User: Which surface of the target, a cytochrome c from Hyphomicrobiales, does this 94-residue minibinder cover?

Target: MMKFSALLFGALLVATPVTAQQPNRALILECMACHGDDGIAKDKDVPHLAGQSYDYLLRQMRNFQSGKRPHKEMKVMSRLMDDSEMQEIADYYSRLPRDPKS

Starting binder: SADVDYGDSDEGFLRWLIAYMEEIYAWFVSVGTVPPEVLEELAEFIASLRALLGEFEAAAARGGRELTKEEKAARRQVFVRVIDERRRQLALHQ

Backbone model:
């Protein structure tokens, strides 16, 4: 079993170099951890993002950031993004196909 | 509370993260099937975060500073790992 302290403590205390990957791909990988590679989330408490409109996705991220839409985890993620990053995420997921078997 | 403004500073982020982890700890206790060694590891991690927060607060000649874009990304990635670990532990012990 991986220790909580070793995993998180090392990452928090060391300023991670930003030169290892392109920002836009790394940004999308952060979202995929919870929302799925294809925008179809596996946890029942995590919404699917695939094929939602660009404007809806962007508005919801801004609403999480401001607190207009409450959500503990999305508030943290969105408050650590700038608007260009939110636009990039909205563009990526809005282009994905919805699950054809709903 | 976990909704207190954590700001764009190391102290603010640590206060929020500690509050979040304490809620996870309480939830794990309430589930009743999480092994004691997992609870102990989580408690030790929370204690480490509190010690780190104390160090930043003790050095508080500096006011909070705005995090760079790269620092914000690093914090997001730490938080994603916290969420993933919580989900993995709950899946293993439910």
């Amino acid at each position: 079993m991986m220790k909580f302290s070793a995993l998180l403590f090392g990452a928090l205390l060391v300023a991670t170099p930003v030169t290892a990957q392109q920002p836009n791909r790394a940004l999308i990988l952060e979202c995929m951890a919870c929302h799925g590679d294809d925008g179809i989330a596996k946890d029942k408490d995590v919404p699917h993002l695939a094929g939602q409109s660009y404007d809806y996705l962007l508005r919801q991220m801004r609403n999480f950031q401001s607190g207009k839409r409450p959500h503990k985890e999305m508030k943290v993620m969105s408050r650590l993004m700038d608007d260009s990053e939110m636009q990039e995420i909205a563009d990526y997921y809005s282009r994905l196909p919805r699950d054809p078997k709903s | 509370s976990a909704d207190v403004d954590y700001g764009d500073s190391d102290e603010g982020f640590l206060r929020w993260l500690i509050a979040y982890m304490e809620e996870i700890y309480a939830w794990f206790v309430s589930v009743g099937t999480v092994p004691p060694e997992v609870l102990e590891e989580l408690a030790e991690f929370i204690a480490s975060l509190r010690a780190l927060l104390g160090e930043f607060e003790a050095a508080a000649a500096r006011g909070g500073r705005e995090l760079t874009k790269e620092e914000k990304a690093a914090r997001r990635q730490v938080f994603v790992r916290v969420i993933d670990e919580r989900r993995r532990q709950l899946a293993l012990h439910q």

Reply: It covers the greasy N-terminal stretch, a patch around target V76, M77 and L80, and nearby acids including E30, E73 and E85. All structures and binding effects here come from computation, not measurement.

User: Each round alters the baseline, the best binder so far. First, E41D with V80H: is binding up, down or flat?

Reply: Down, as predicted. D41 settles against target K3, and H80 keeps valine's contacts with target E30 and M77. However, binder R76 and Q77 lose some packing. Histidine may crowd them, though neither substitution is isolated.

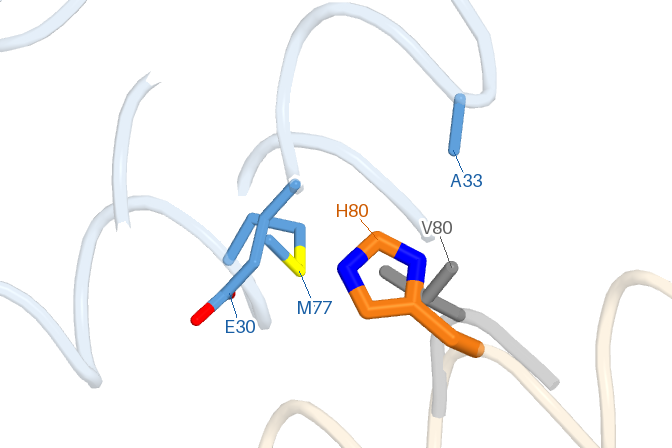
V80H near target E30, A33 and M77, with the old side chain gray, the new orange and target residues blue. These views use one predicted model apiece and draw its polar contacts as dashes; only those that persist from model to model count as bonds in the text.

User: What do E41Y and R76F do?

Reply: Predicted binding becomes much weaker, with no reliable pose. Binder E41 only grazes the target, but R76 pairs with target E30 and E85 and hydrogen-bonds to L80's backbone. Phenylalanine can do neither, making it the likelier cause.

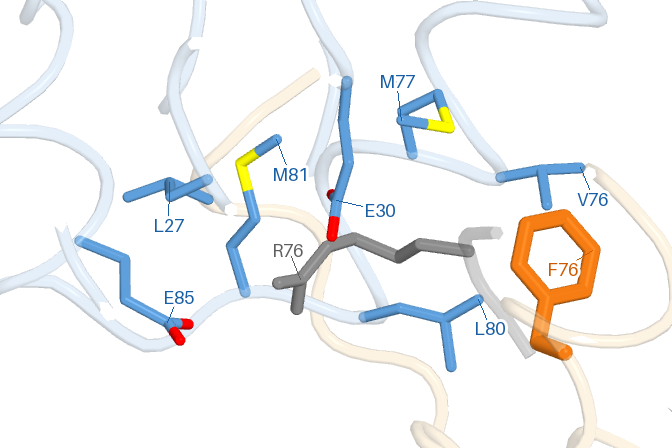
R76F overlaid on the earlier pose, near target E30, L80 and E85.

User: Does binding rise after W16L and R86L?

Reply: No, it is predicted to fall sharply, leaving no dependable complex. Binder W16 rests on target V76, and R86 pairs with target E73. The leucines remove bulk and charge, and either loss could matter.

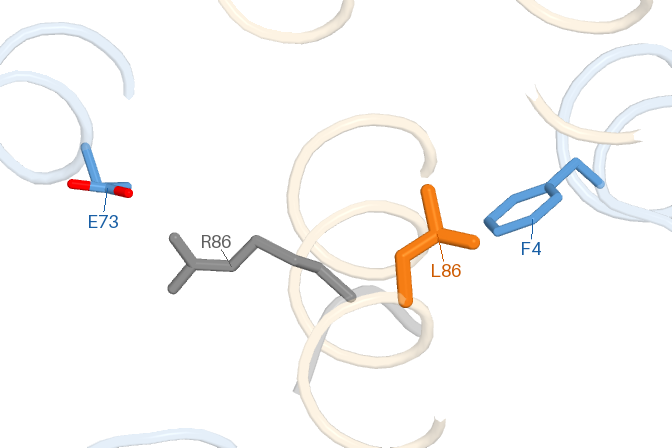
R86L overlaid on the earlier pose, near target F4 and E73.

User: Are R76K and R86Y bad news?

Reply: Yes, very bad for predicted binding, and no clear pose emerges. Lysine keeps the charge but lacks arginine's broad hydrogen-bonding tip, while tyrosine cannot form the salt bridge to target E73.

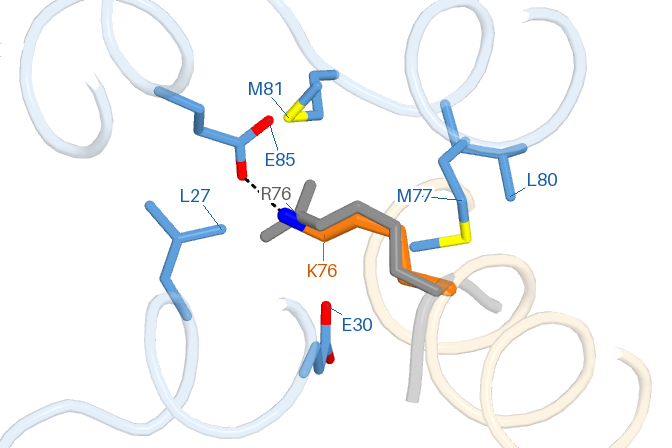
R76K near target E30, L80 and E85.

User: I24T with E41D: keep or toss?

Reply: Keep; modelled binding improves, making this the baseline. On the binder's second helix, the shorter D41 hydrogen-bonds to target S5 and the backbone of F4 and S5. Position 24 has no steady target contact either way, so any contribution is probably indirect.

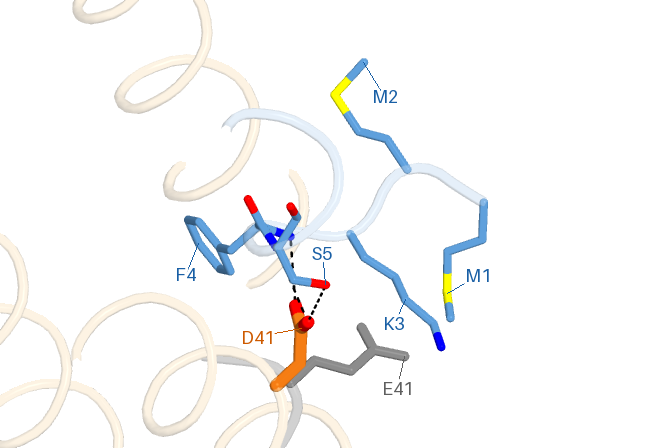
E41D beside target M1 through S5.

User: Up, down or flat for A73L with R87K?

Reply: Down, by prediction. L73, like the alanine, only brushes the target, and K87 retains the salt bridge to target D43. Binder Q77 loses its hydrogen bond to target E30, which may contribute.

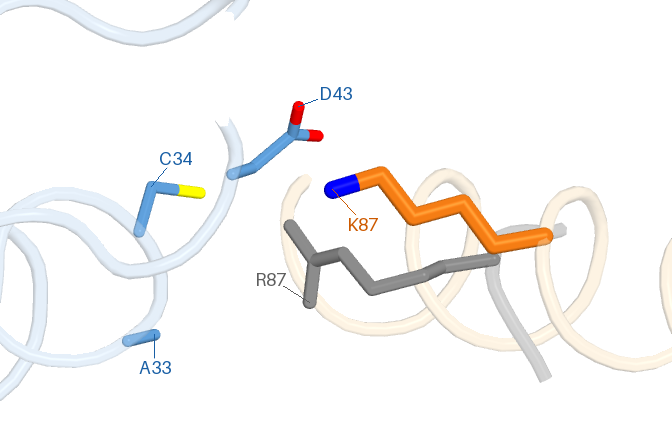
R87K near target A33, C34 and D43.

User: What follows from W16L with V78I?

Reply: Predicted binding strengthens, and both join the baseline. L16 keeps target V76 and adds R79, while I78 holds valine's contacts with target A11 and L12. Leucine's acceptability here suggests R86L drove the earlier collapse.

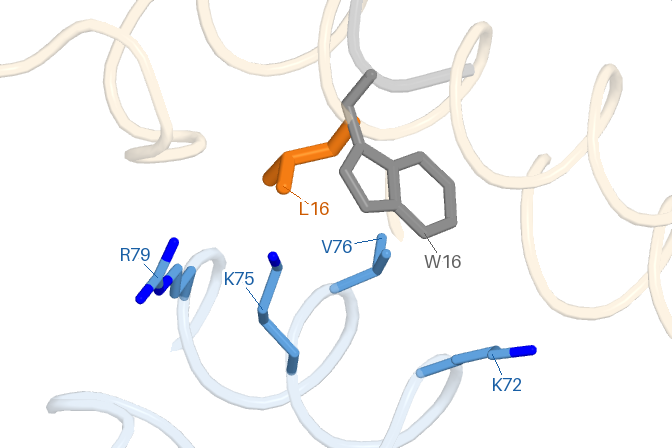
W16L near target K75, V76 and R79.

User: Does F79N raise binding?

Reply: No, computed binding plunges and no convincing pose remains. The ring of binder F79 lies against target E73, V76 and M77. Small, polar asparagine presumably cannot cover that largely greasy patch.

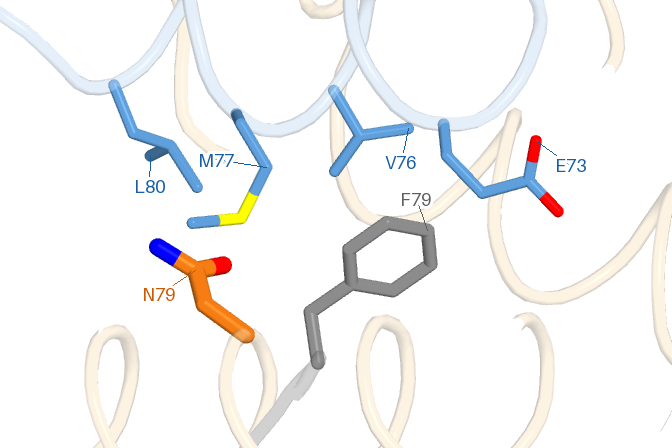
F79N overlaid on the earlier pose, near target E73, V76 and M77.

User: Do D10L and E23I hurt?

Reply: Yes, badly, in the prediction. L10 gains contact with target V76, while I23 loses glutamate's faint touch on target K72. The binder shifts, pulling its F13 and L16 off target L12, L80 and V76. The new contact seems to displace better ones.

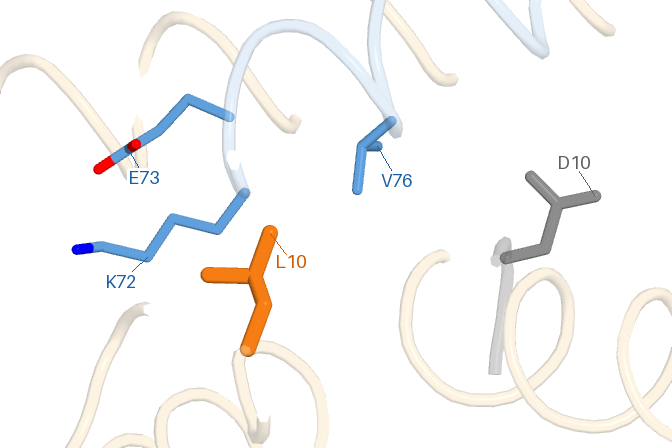
D10L near target E73 and V76, with the old binder overlaid on the new pose.

User: Keep or toss R75K with R76S?

Reply: Toss; expected binding is far worse, without a credible pose. Binder R75 leans on target L80, but the larger loss is probably R76, since serine is too short and uncharged to bridge target E30 and E85.

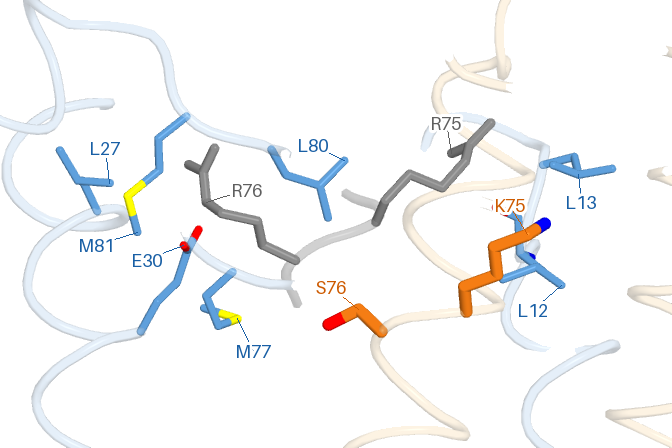
R75K and R76S overlaid on the earlier pose, near target E30, M77 and L80.

User: Which way do A73R and R88I move binding?

Reply: It is predicted to stay about flat, so the baseline stands. R73 remains peripheral and I88 packs against target M1, perhaps offsetting binder Q77's lost hydrogen bond to target E30.

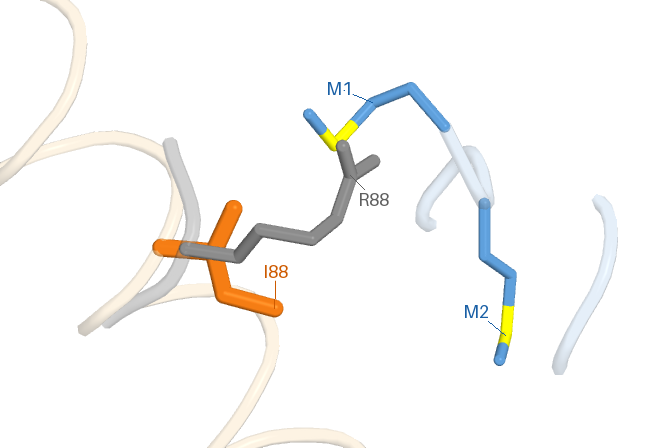
R88I beside target M1 and M2.

User: What is the consequence of K72A in the binder?

Reply: Much weaker predicted binding, with no trustworthy pose. This third-helix lysine lies against target L80, near acidic D82 and E85. Alanine gives up both reach and charge, which probably matter there.

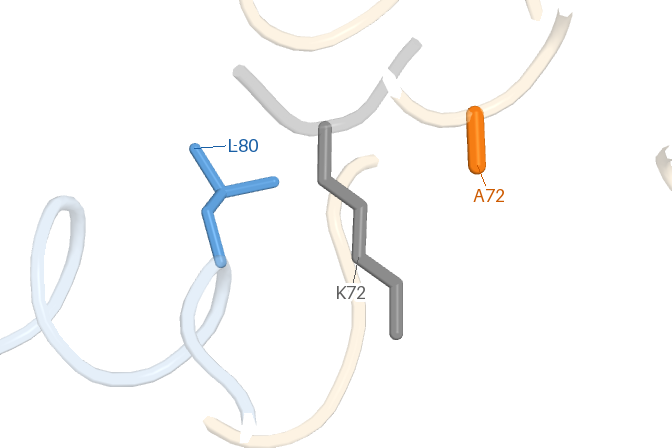
K72A overlaid on the earlier pose, near target L80.

User: Does binding rise with K72P?

Reply: No, it drops steeply in the model. Proline still touches target L80, but the pose shifts and binder D5 and Y6 lose target R79. Proline lacks the charge and may distort the helix.

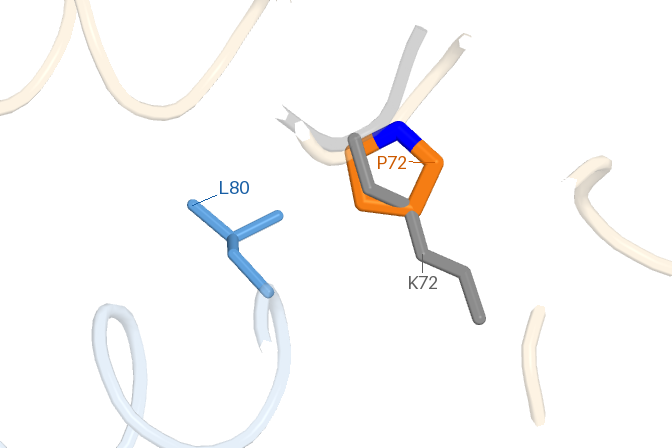
K72P beside target L80.

User: Are L17F and K72G bad news?

Reply: Yes, predicted binding suffers greatly and the pose is unresolved. Binder L17 only skims target L12, whereas glycine removes the side chain resting on target L80. Given the alanine result, K72G could suffice as an explanation.

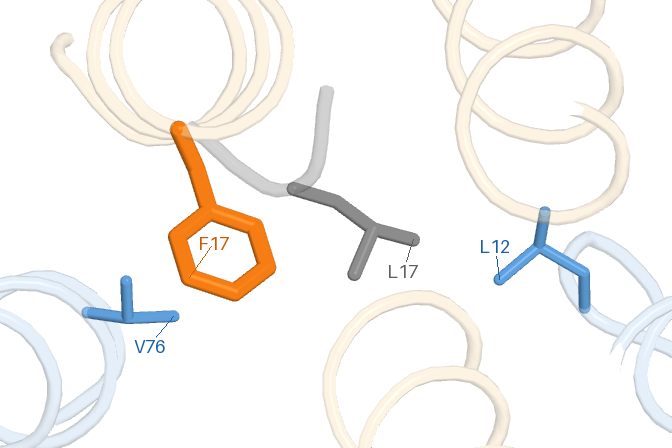
L17F overlaid on the earlier pose, near target L12 and V76.

User: K72R: keep or toss?

Reply: Keep; computed binding improves, giving a new baseline. Where lysine simply packs against target L80, arginine hydrogen-bonds to its backbone and forms salt bridges with target D82 and E85. A long, positive side chain with several hydrogen-bond donors appears to suit this spot.

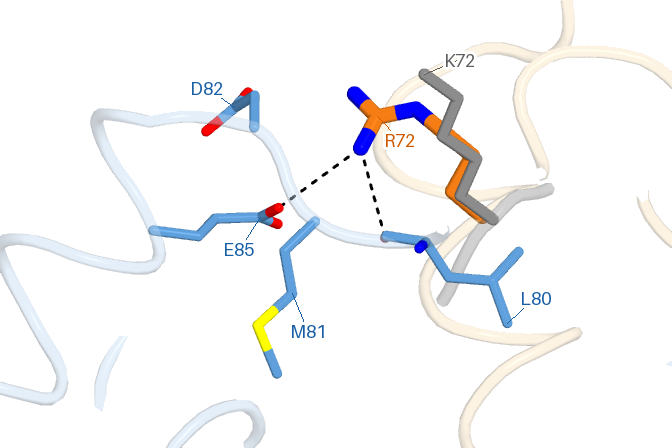
K72R near target L80, D82 and E85.

User: Up, down or flat for F13I with S48H?

Reply: Up, in the prediction, and both carry forward. I13 keeps target L80 and trades L12 for R79, while H48 makes no lasting contact. The binder shifts, letting its D3 pair with target K72. That repositioning may explain the gain.

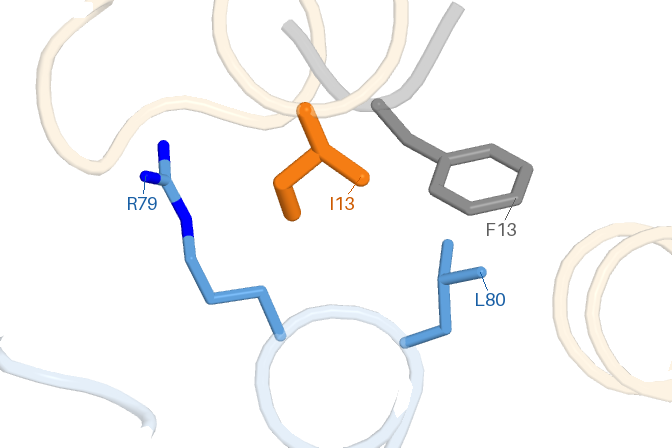
F13I near target R79 and L80, with the old binder overlaid on the new pose.

User: What do I13L and E44D do?

Reply: Predicted binding weakens drastically, and no firm pose is found. Binder E44 has no steady target contact, so isoleucine's particular shape may matter against target R79 and L80. The contacts alone do not explain so large a drop.

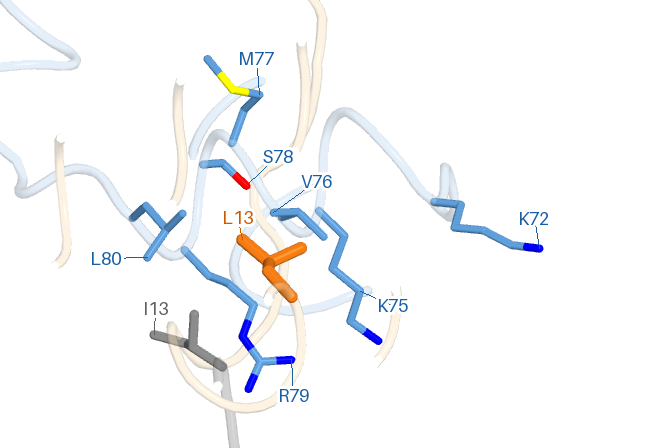
I13L overlaid on the earlier pose, near target V76, R79 and L80.

User: Does binding rise after R81K and R88N?

Reply: No, it is modelled as roughly level, so neither stays. K81 gives up packing on target L7 and L8 and merely grazes F9, suggesting those contacts are dispensable. Binder position 88 stays clear of the target.

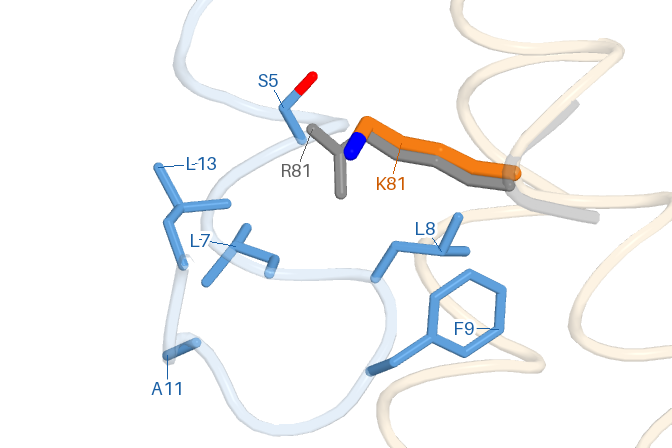
R81K near target L7, L8 and F9.

User: Is K69R bad news?

Reply: Neither good nor bad for predicted binding, and the baseline stands. Arginine keeps lysine's salt bridges to target D82 and E85 and adds a hydrogen bond to S84, apparently worth little.

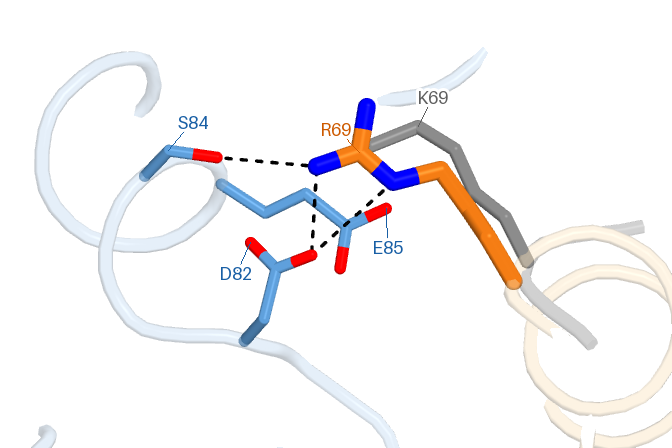
K69R near target D82, S84 and E85.

User: Which design is best overall, and what does this target want?

Reply: The best carries F13I, W16L, I24T, E41D, S48H, K72R and V78I. It has a confidently modelled interface and far better predicted binding than the start.

Final binder: SADVDYGDSDEGILRLLIAYMEETYAWFVSVGTVPPEVLEDLAEFIAHLRALLGEFEAAAARGGRELTKEERAARRQIFVRVIDERRRQLALHQ

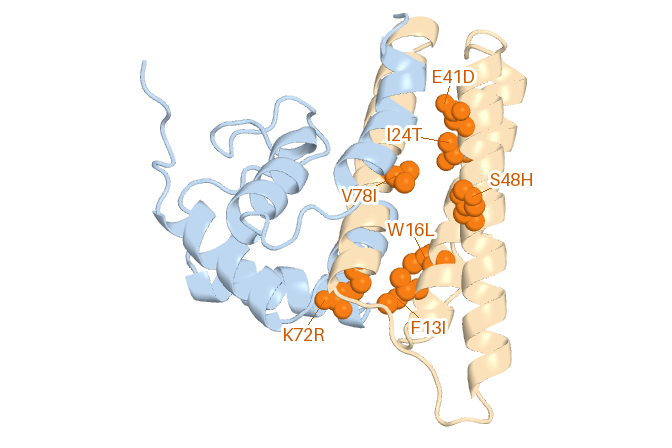
The final complex, with the target pale blue, the binder pale orange and changed side chains as orange spheres.

The predictions favor a third helix that combines positive charge with greasy packing. Binder positions 72 and 76 suit arginine, facing target E30, D82, E85 and the L80 backbone, while 69 accepts lysine or arginine. Position 79 suits a large hydrophobic ring over target V76 and M77. With less certainty, since these substitutions come in pairs, they favor isoleucine at 13, leucine at 16, aspartate at 41 beside target S5, and retaining valine at 80 and arginine at 86.

They disfavor short side chains or proline at 72, replacing R76, and a small polar residue at 79. Extra contacts at the rim, as at 69 and 88, bring no clear predicted gain.